Interviewer: The target is an mRNA interferase from Bacteroidota: MVKQYDVYWVDLNPTIGAEMQKIRPCVIVSPKELNIHLDTVIIIPITSAIHGYPYRVGCQLMDRDGEIATDQIRTIDKRRLKSRIATLTTDEIAKLQDILHQMFCE

The starting binder is a nanobody, numbered sequentially like the target: QVQLVESGGGLVQAGGSLRLSCTASGRTSGIDAMAWFRQAPGKEREFLATVSVSSDSTYYMDSVKGRFTISRDKGKNTVYLQMDSLKPEDTAVYYCTASPGDDFIFDYWGQGTQVTVSS

This is the structural model for those sequences.
Amino acid sequence: MVKQYDVYWVDLNPTIGAEMQKIRPCVIVSPKELNIHLDTVIIIPITSAIHGYPYRVGCQLMDRDGEIATDQIRTIDKRRLKSRIATLTTDEIAKLQDILHQMFCE
Amino acid sequence: QVQLVESGGGLVQAGGSLRLSCTASGRTSGIDAMAWFRQAPGKEREFLATVSVSSDSTYYMDSVKGRFTISRDKGKNTVYLQMDSLKPEDTAVYYCTASPGDDFIFDYWGQGTQVTVSS
Repeated sequence: MVKQYDVYWVDLNPTIGAEMQKIRPCVIVSPKELNIHLDTVIIIPITSAIHGYPYRVGCQLMDRDGEIATDQIRTIDKRRLKSRIATLTTDEIAKLQDILHQMFCE
Repeated sequence: QVQLVESGGGLVQAGGSLRLSCTASGRTSGIDAMAWFRQAPGKEREFLATVSVSSDSTYYMDSVKGRFTISRDKGKNTVYLQMDSLKPEDTAVYYCTASPGDDFIFDYWGQGTQVTVSS
């Protein structure tokens, strides 16, 4: 079962075939109630290219500094999810929740 | 414009060892990280380990930590996966992959090499 705040390897390729197997980490931000019922999830990509843009959230992934790119939030089909990498820490979740609240509710 | 070629797969008994190699050719100066994934029959691709080109730091998933070792040969543009204490559940196609600009994003993939671990 796909859990909120787990980080997955996600295949975001626009085409199927031998050409592209581009895979990147994304955090699941859709709540459990949607994840159980829908064929889609809502994700936010994580990048190692740290820019410090407003509303982006710092994290650790694979023992390296990362940035949760909240400005690139999107819905994807669950079939794009590959394997789980990690779960965000409690502190990372709190920061992300605060930033998402600021972006959409303030 | 990077080609990756894996080698070293084969049949091995449980408890044995194999060393996989992956050689990169083409425009390799832009590679920021290399990694190994595997795909067992009926399962999704599973990330195993990565090594950063700039720092040589490594990271391993818990499922292989302590049994598998990722390493590189800078002079040959080659990454290795040393696999020790192999188990039947390690049977899979193993893929080498490379990241051209973000340590987390893997764009270049090899064709894969089969590893079969018999009990």

Designer: All structures and binding outcomes here are computed, and none is confirmed by measurement.

Interviewer: The first variant is p.Thr50Asn/p.Ile105Val/p.Phe106Tyr. Binder Thr50 grazes target Met62; in the CDR3 loop, Ile105 rests on target Lys22 and Arg24, and Phe106 on target Trp9. True or false: predicted binding is weaker than at the start.

Designer: True. Val105 and Tyr106 keep that packing, but Asn50 has no steady contact and position 106 loses a backbone hydrogen bond to target Ile23, which may contribute.

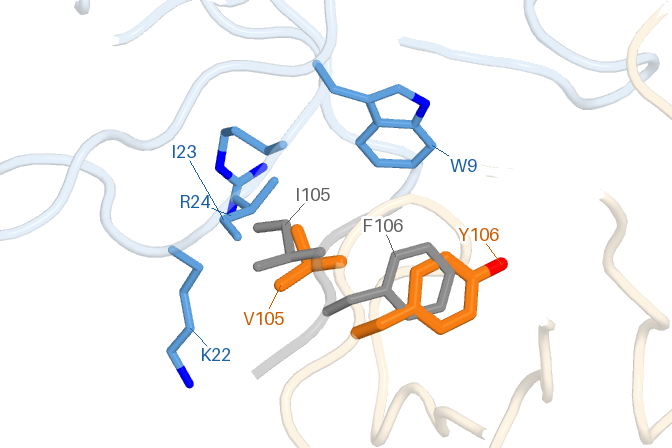
Changes p.Ile105Val/p.Phe106Tyr with target Trp9, Lys22, Ile23 and Arg24; old side chains are gray, new ones orange and target residues blue. The close-ups each come from a single predicted structure, whose polar contacts are dashed; the text follows the consensus of the predictions, so the two can differ.

Interviewer: In p.Asp32Tyr/p.Asp102Asn, CDR1's Asp32 has no steady partner, while Asp102 hydrogen-bonds to target Thr47 and Ser48. Is predicted binding better?

Designer: No, worse. Tyr32 finds no partner either, and Asn102 holds only Ser48, through its own backbone. Binder Asp103 swaps its salt bridge from target Arg64 to Arg24, so the rearranged polar network may be responsible.

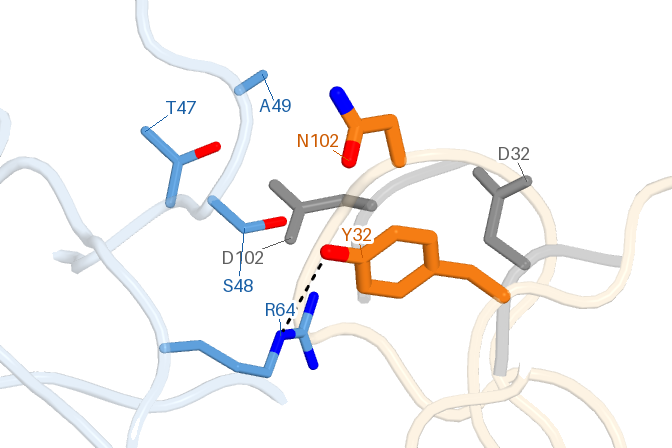
Changes p.Asp32Tyr/p.Asp102Asn with target Thr47, Ser48, Ala49 and Arg64.

Interviewer: What happens with p.Asp102Asn/p.Phe104Trp/p.Ile105Leu? Besides those contacts at 102 and 105, Phe104 sits among target Pro25, Ile46, Thr47, Ser48, Leu61, Met62, Arg64 and Gly66.

Designer: Predicted binding improves, making this the incumbent, the design to beat. Trp104 keeps those neighbors and adds a backbone hydrogen bond to Ser48. Asn102 bonds to target Ser48, Ala49 and Arg64, while Leu105 packs as before. The larger ring plausibly fills the hollow better, though no change is isolated.

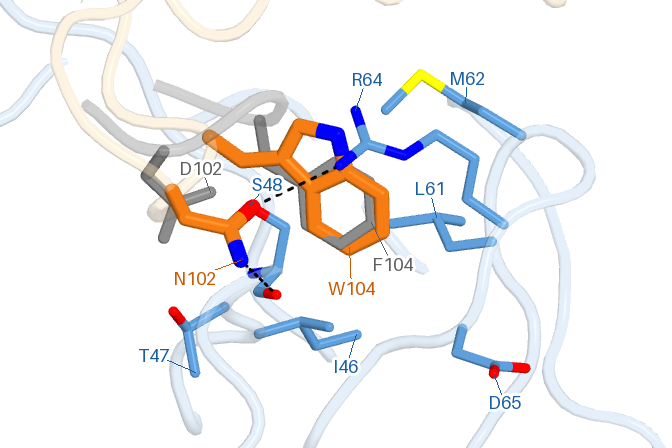
Changes p.Phe104Trp/p.Asp102Asn with target Ile46, Thr47, Ser48, Leu61, Met62 and Arg64.

Interviewer: Next, p.Asp56Gly/p.Asn102Asp/p.Trp104Phe restores those two CDR3 residues and alters CDR2's Asp56, which lacks steady contacts. True or false: modelled binding weakens.

Designer: True, greatly. Asp102 gains a salt bridge to target Arg24 but loses Ala49, and Phe104 lacks the bond to Ser48. Leu105 remains, suggesting it cannot sustain the gain alone, although the contact-free Gly56 could matter too.

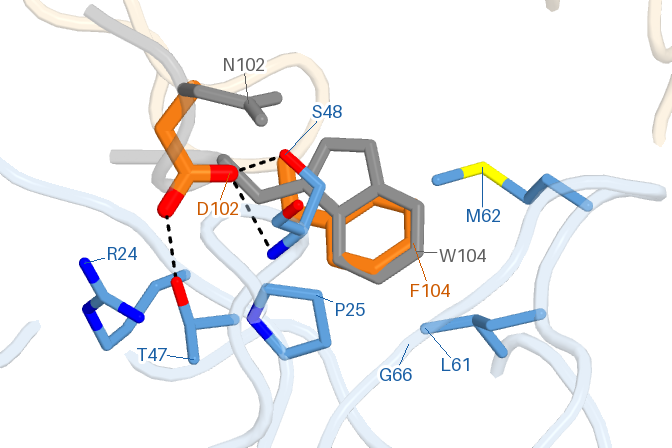
Changes p.Trp104Phe/p.Asn102Asp with target Arg24, Pro25, Thr47, Ser48, Leu61 and Met62.

Interviewer: Asp103's backbone bonds to target Ser48, and Trp104 occupies the hollow. Does p.Asp103Ala/p.Trp104Asn improve predicted binding?

Designer: No, it is far worse, with no reliable placement on the target. A small polar asparagine probably cannot replace so much ring surface.

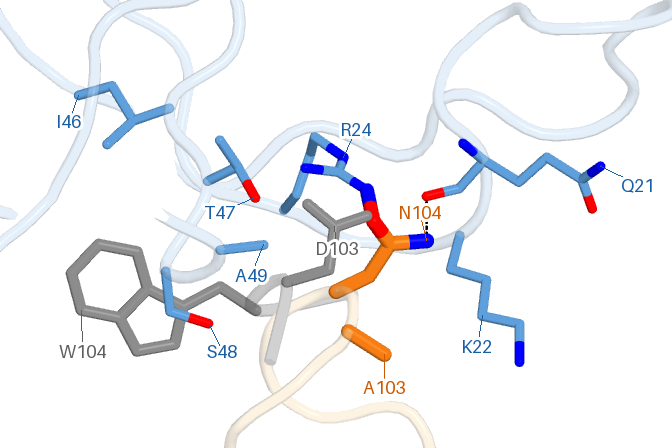
Changes p.Trp104Asn/p.Asp103Ala with target Arg24, Ile46, Thr47 and Ser48.

Interviewer: What about p.Thr50Val/p.Thr58Asn/p.Tyr59Glu in CDR2? Thr50 brushes target Met62, Thr58 has no lasting contact, and Tyr59 lies against target Met62 and Asp63.

Designer: Predicted binding deteriorates sharply, and the pose becomes uncertain. Glutamate would remove an aromatic cover from Met62 and bring negative charge near Asp63.

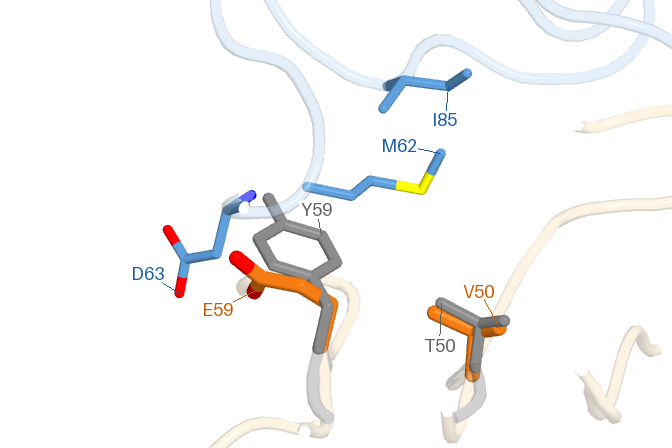
Changes p.Tyr59Glu/p.Thr50Val with target Met62, Asp63 and Ile85.

Interviewer: Then p.Ala33Lys/p.Ser57Asp/p.Tyr59Arg replaces that tyrosine again, plus the noncontacting Ala33 and Ser57, which skims target Arg64. True or false: predicted binding falls.

Designer: True, steeply, with no trustworthy pose. Neither charge at 59 fares well, hinting that the ring matters, though both variants carry other changes.

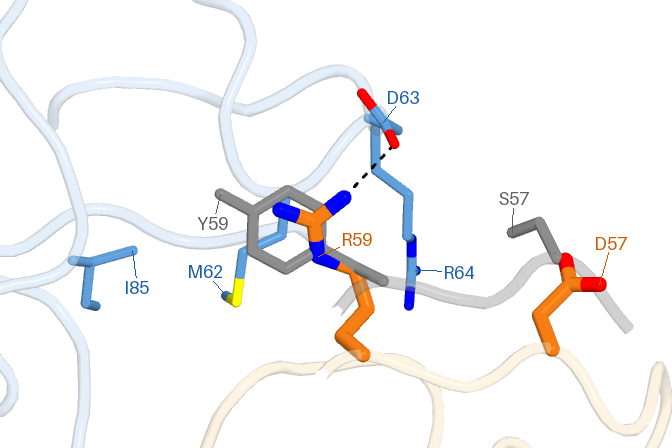
Changes p.Tyr59Arg/p.Ser57Asp with target Met62, Asp63, Arg64 and Ile85.

Interviewer: In the incumbent, Asp32 forms a salt bridge with target Arg64, while Phe106 packs against target Trp9 and pairs backbones with Ile23. Is p.Asp32Tyr/p.Phe106Leu predicted to bind better?

Designer: Yes, and it becomes the incumbent. Tyr32 hydrogen-bonds to target Ser48 and leans on Arg64. Leu106 keeps both contacts and also packs against Ile23, so a branched side chain may fit better there. Tyr32 found no partner earlier, so its role seems to depend on its surroundings.

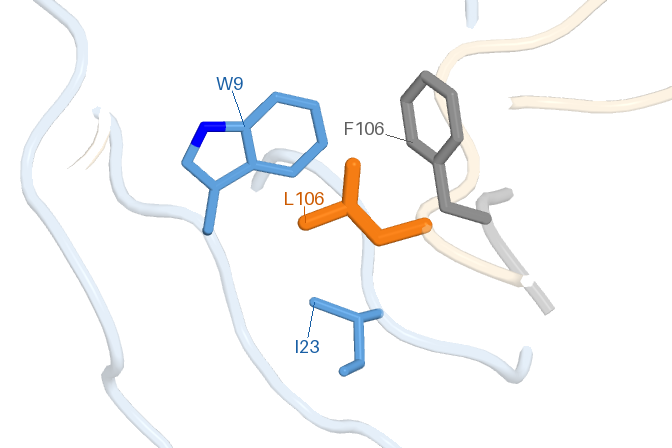
Change p.Phe106Leu with target Trp9 and Ile23.

Interviewer: What does p.Ser52Arg/p.Ser57Gly/p.Asn102Ile do? Ser52 hydrogen-bonds to target Arg64, Ser57 grazes target Asp63 and Arg64, and Asn102's backbone holds target Ser48.

Designer: Predicted binding drops a long way. Ile102 keeps the backbone bond, but Gly57 makes no steady contact and Tyr32 lets go of Ser48. Arg52 bonds to target Met62's backbone instead, and its charge probably sits poorly near Arg64.

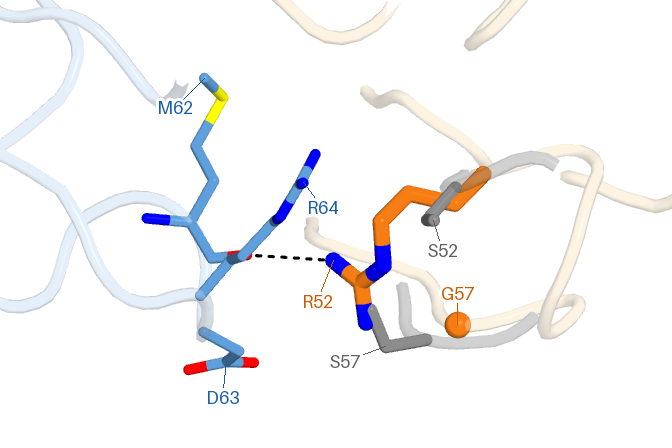
Changes p.Ser52Arg/p.Ser57Gly with target Met62, Asp63 and Arg64.

Interviewer: With p.Ser52Glu/p.Trp104Tyr/p.Leu106Phe, we change the serine on target Arg64, the ring in the hollow and the leucine on target Trp9 and Ile23. True or false: computed binding is looser.

Designer: True. Glu52 makes a salt bridge with Arg64, but Tyr104 no longer packs against target Thr47, Leu61, Arg64 or Gly66, and Phe106 loses packing on Ile23. Those losses likely outweigh the charge pair.

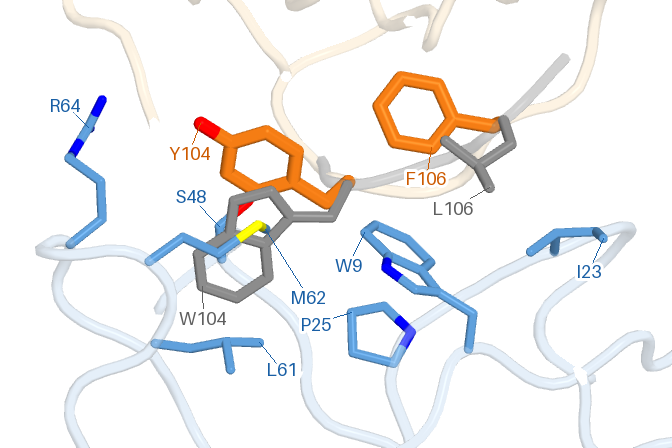
Changes p.Trp104Tyr/p.Leu106Phe with target Trp9, Ile23, Pro25, Leu61 and Arg64.

Interviewer: Tyr32 bonds to target Ser48, and Leu105 spans target Lys22 and Arg24. Does p.Tyr32Phe/p.Leu105Ala help predicted binding?

Designer: No, it hurts. Phe32 still packs but has no hydroxyl for the bond, and Ala105 reaches only Lys22. Either loss could explain it.

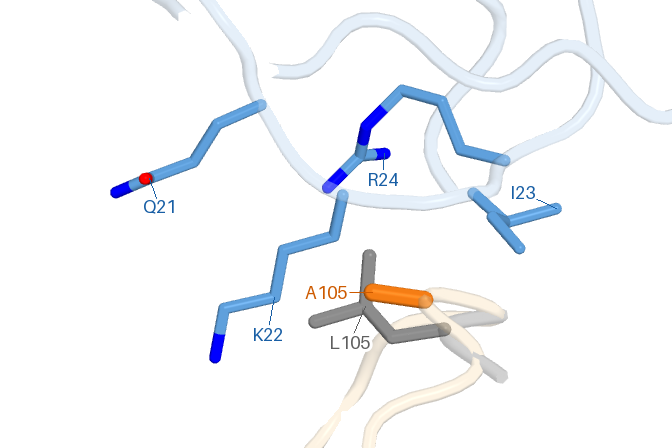
Change p.Leu105Ala with target Lys22 and Arg24.

Interviewer: What follows from p.Ser57His/p.Asn102Leu, replacing the serine near target Asp63 and Arg64 and the asparagine bonded to target Ser48?

Designer: Modelled binding declines. Leu102 retains the backbone bond, His57 finds no partner, and binder Ser52 loses Arg64. Histidine may crowd that part of CDR2.

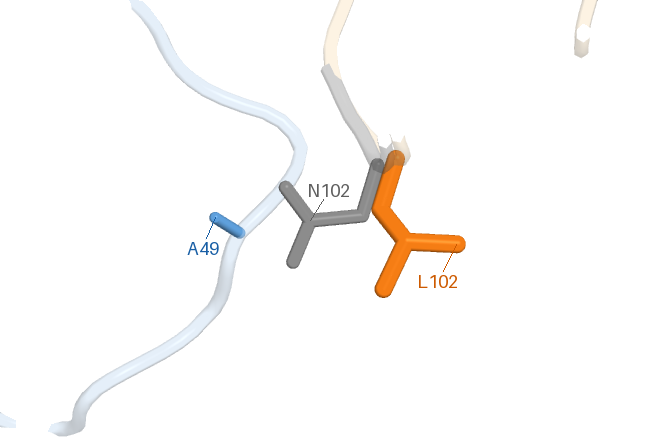
Change p.Asn102Leu with target Ala49.

Interviewer: Consider p.Ser54Glu/p.Tyr59Thr. Ser54 lightly touches target Arg64; Tyr59 covers target Met62 and now bonds to target Ile85's backbone. True or false: predicted binding weakens.

Designer: True, severely, and the pose is unresolved. Threonine is probably too short for either of the tyrosine's jobs.

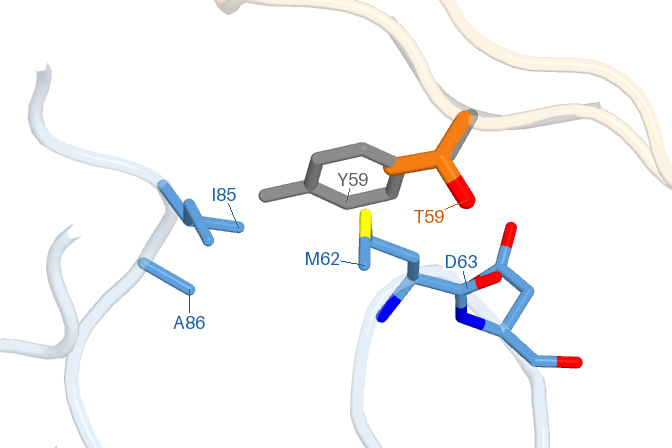
Change p.Tyr59Thr, overlaid on the incumbent's pose, with target Met62, Asp63 and Ile85.

Interviewer: Is predicted binding better with p.Ser54Thr/p.Asp103Lys/p.Leu106Asp? Ser54 skims target Arg64, Asp103 now pairs with target Arg24 and bonds to Thr47 and Ser48, and Leu106 contacts target Trp9 and Ile23.

Designer: No, much worse, without a dependable pose. Lysine would put like charges together at Arg24, and aspartate would bring charge into a hydrophobic patch.

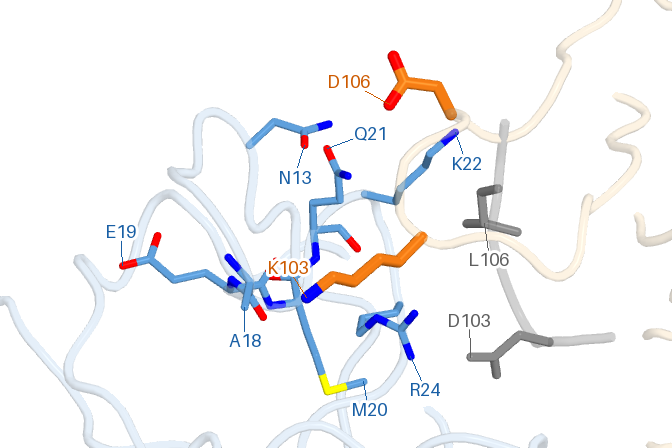
Changes p.Asp103Lys/p.Leu106Asp, overlaid on the incumbent's pose, with target Gln21, Lys22 and Arg24.

Interviewer: Tyr32 and Asn102 both bond to target Ser48. What happens with p.Tyr32Asp/p.Asn102Asp?

Designer: Predicted binding deteriorates. Asp32 regains its salt bridge with target Arg64, but Asp102 only brushes target Ala49. The bridge apparently cannot compensate for losing both holds on Ser48.

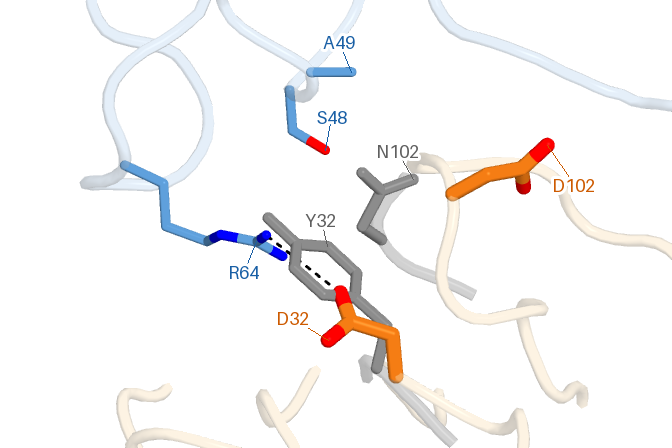
Changes p.Tyr32Asp/p.Asn102Asp with target Ser48, Ala49 and Arg64.

Interviewer: Take p.Ser57Asn/p.Tyr59Leu/p.Asp107Asn. Ser57 skirts target Asp63 and Arg64, Tyr59 holds target Met62 and Ile85, and Asp107 forms a salt bridge with target Lys22. True or false: modelled binding weakens.

Designer: True, by a lot, and no pose is convincing. Leucine lacks the ring and hydroxyl, and Asn107 lacks the charge; both may contribute.

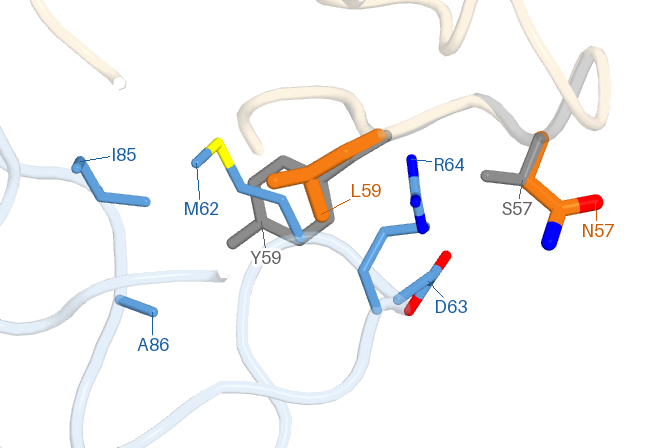
Changes p.Tyr59Leu/p.Ser57Asn, overlaid on the incumbent's pose, with target Met62, Asp63, Arg64 and Ile85.

Interviewer: Does p.Leu105Val/p.Leu106Ala improve predicted binding? These leucines cover target Lys22 and Arg24, and Trp9 and Ile23, respectively.

Designer: No, it worsens. Val105 keeps its partners and Ala106 keeps Ile23, but both Ala106 and binder Trp104 lose Trp9. Leaving that ring less covered is the likely cost.

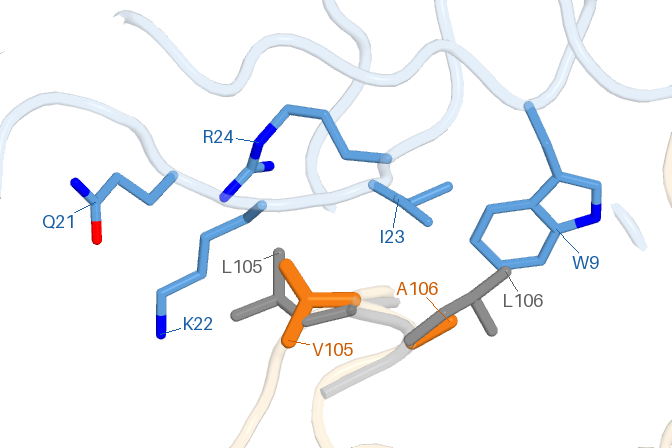
Changes p.Leu105Val/p.Leu106Ala with target Trp9, Lys22, Ile23 and Arg24.

Interviewer: What happens with p.Met34Val/p.Ser52Tyr? CDR1's Met34 makes no steady target contact, and Ser52 bonds to target Arg64.

Designer: Predicted binding improves, giving a new incumbent. Tyr52 packs against Arg64 and bonds to target Met62's backbone, while binder Ser55 and Ser57 gain bonds to Arg64. Tyr32 loses its packing, so the ring at 52 may take over supporting the arginine. Contacts reveal no role for Val34.

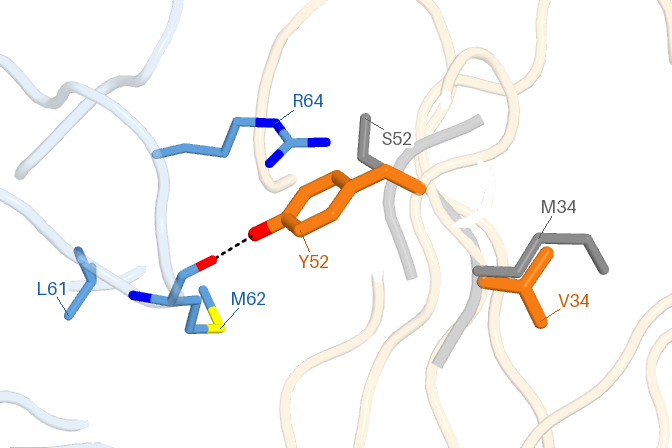
Changes p.Ser52Tyr/p.Met34Val with target Leu61, Met62 and Arg64.

Interviewer: Now p.Tyr52Asp/p.Asn102Asp/p.Leu106Lys replaces that tyrosine, the asparagine on target Ser48 and the leucine on target Trp9 and Ile23. True or false: predicted binding falls.

Designer: True, heavily, with the placement in doubt. Asp52 gives up the ring, and Lys106 probably suits the hydrophobic patch poorly.

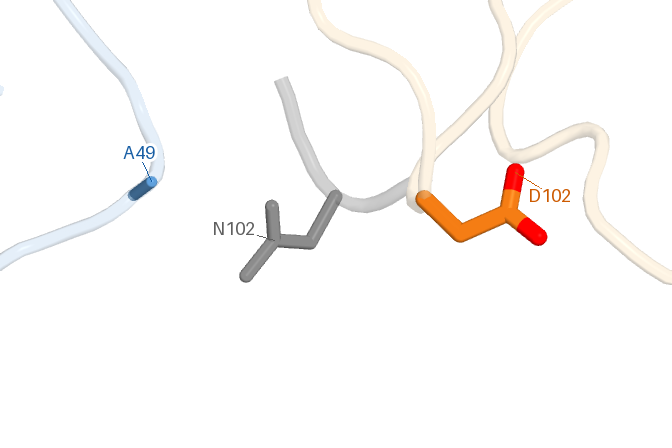
Change p.Asn102Asp, overlaid on the incumbent's pose, with target Ala49.

Interviewer: Which design comes out best?

Designer: The one carrying p.Asp32Tyr/p.Met34Val/p.Ser52Tyr/p.Asp102Asn/p.Phe104Trp/p.Ile105Leu/p.Phe106Leu. It has a confidently modelled interface and is predicted to bind far better than the start: QVQLVESGGGLVQAGGSLRLSCTASGRTSGIYAVAWFRQAPGKEREFLATVYVSSDSTYYMDSVKGRFTISRDKGKNTVYLQMDSLKPEDTAVYYCTASPGNDWLLDYWGQGTQVTVSS

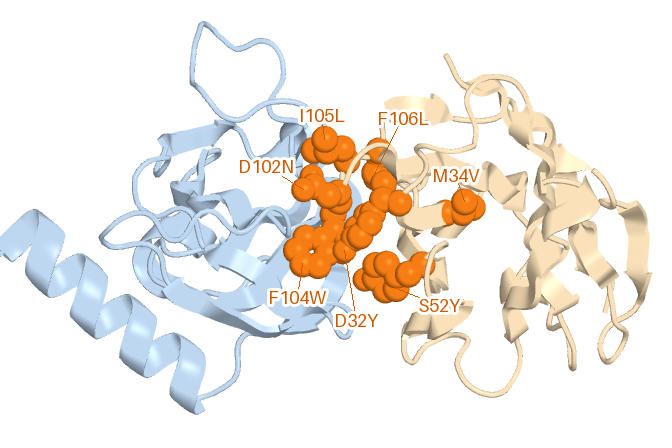
The final complex, with the target pale blue, the binder pale orange and side chains differing from the start as orange spheres.

Interviewer: What does this target want from a binder?

Designer: The predictions favor a well-packed CDR3: tryptophan at 104 in the hollow by target Pro25, Leu61 and Met62, leucine at 105 across target Lys22 and Arg24, and leucine at 106 against target Trp9 and Ile23. Around these they favor neutral Asn102, with Asp103 and Asp107 facing target Arg24 and Lys22.

They also favor tyrosines at 32 for target Ser48, at 52 for target Arg64 and at 59 for target Met62, with serines at 55 and 57 bonding to Arg64. Framework Phe37, Phe47 and Met61, never varied, cover target Trp9 and Ile85.

They argue against shrinking 104 to 106, placing charge at 52 or 106, reversing the charge at 103 and replacing Tyr59. A new salt bridge does not appear to repay lost packing or hydrogen bonds. Because the changes come in groups, each single-position preference remains an inference.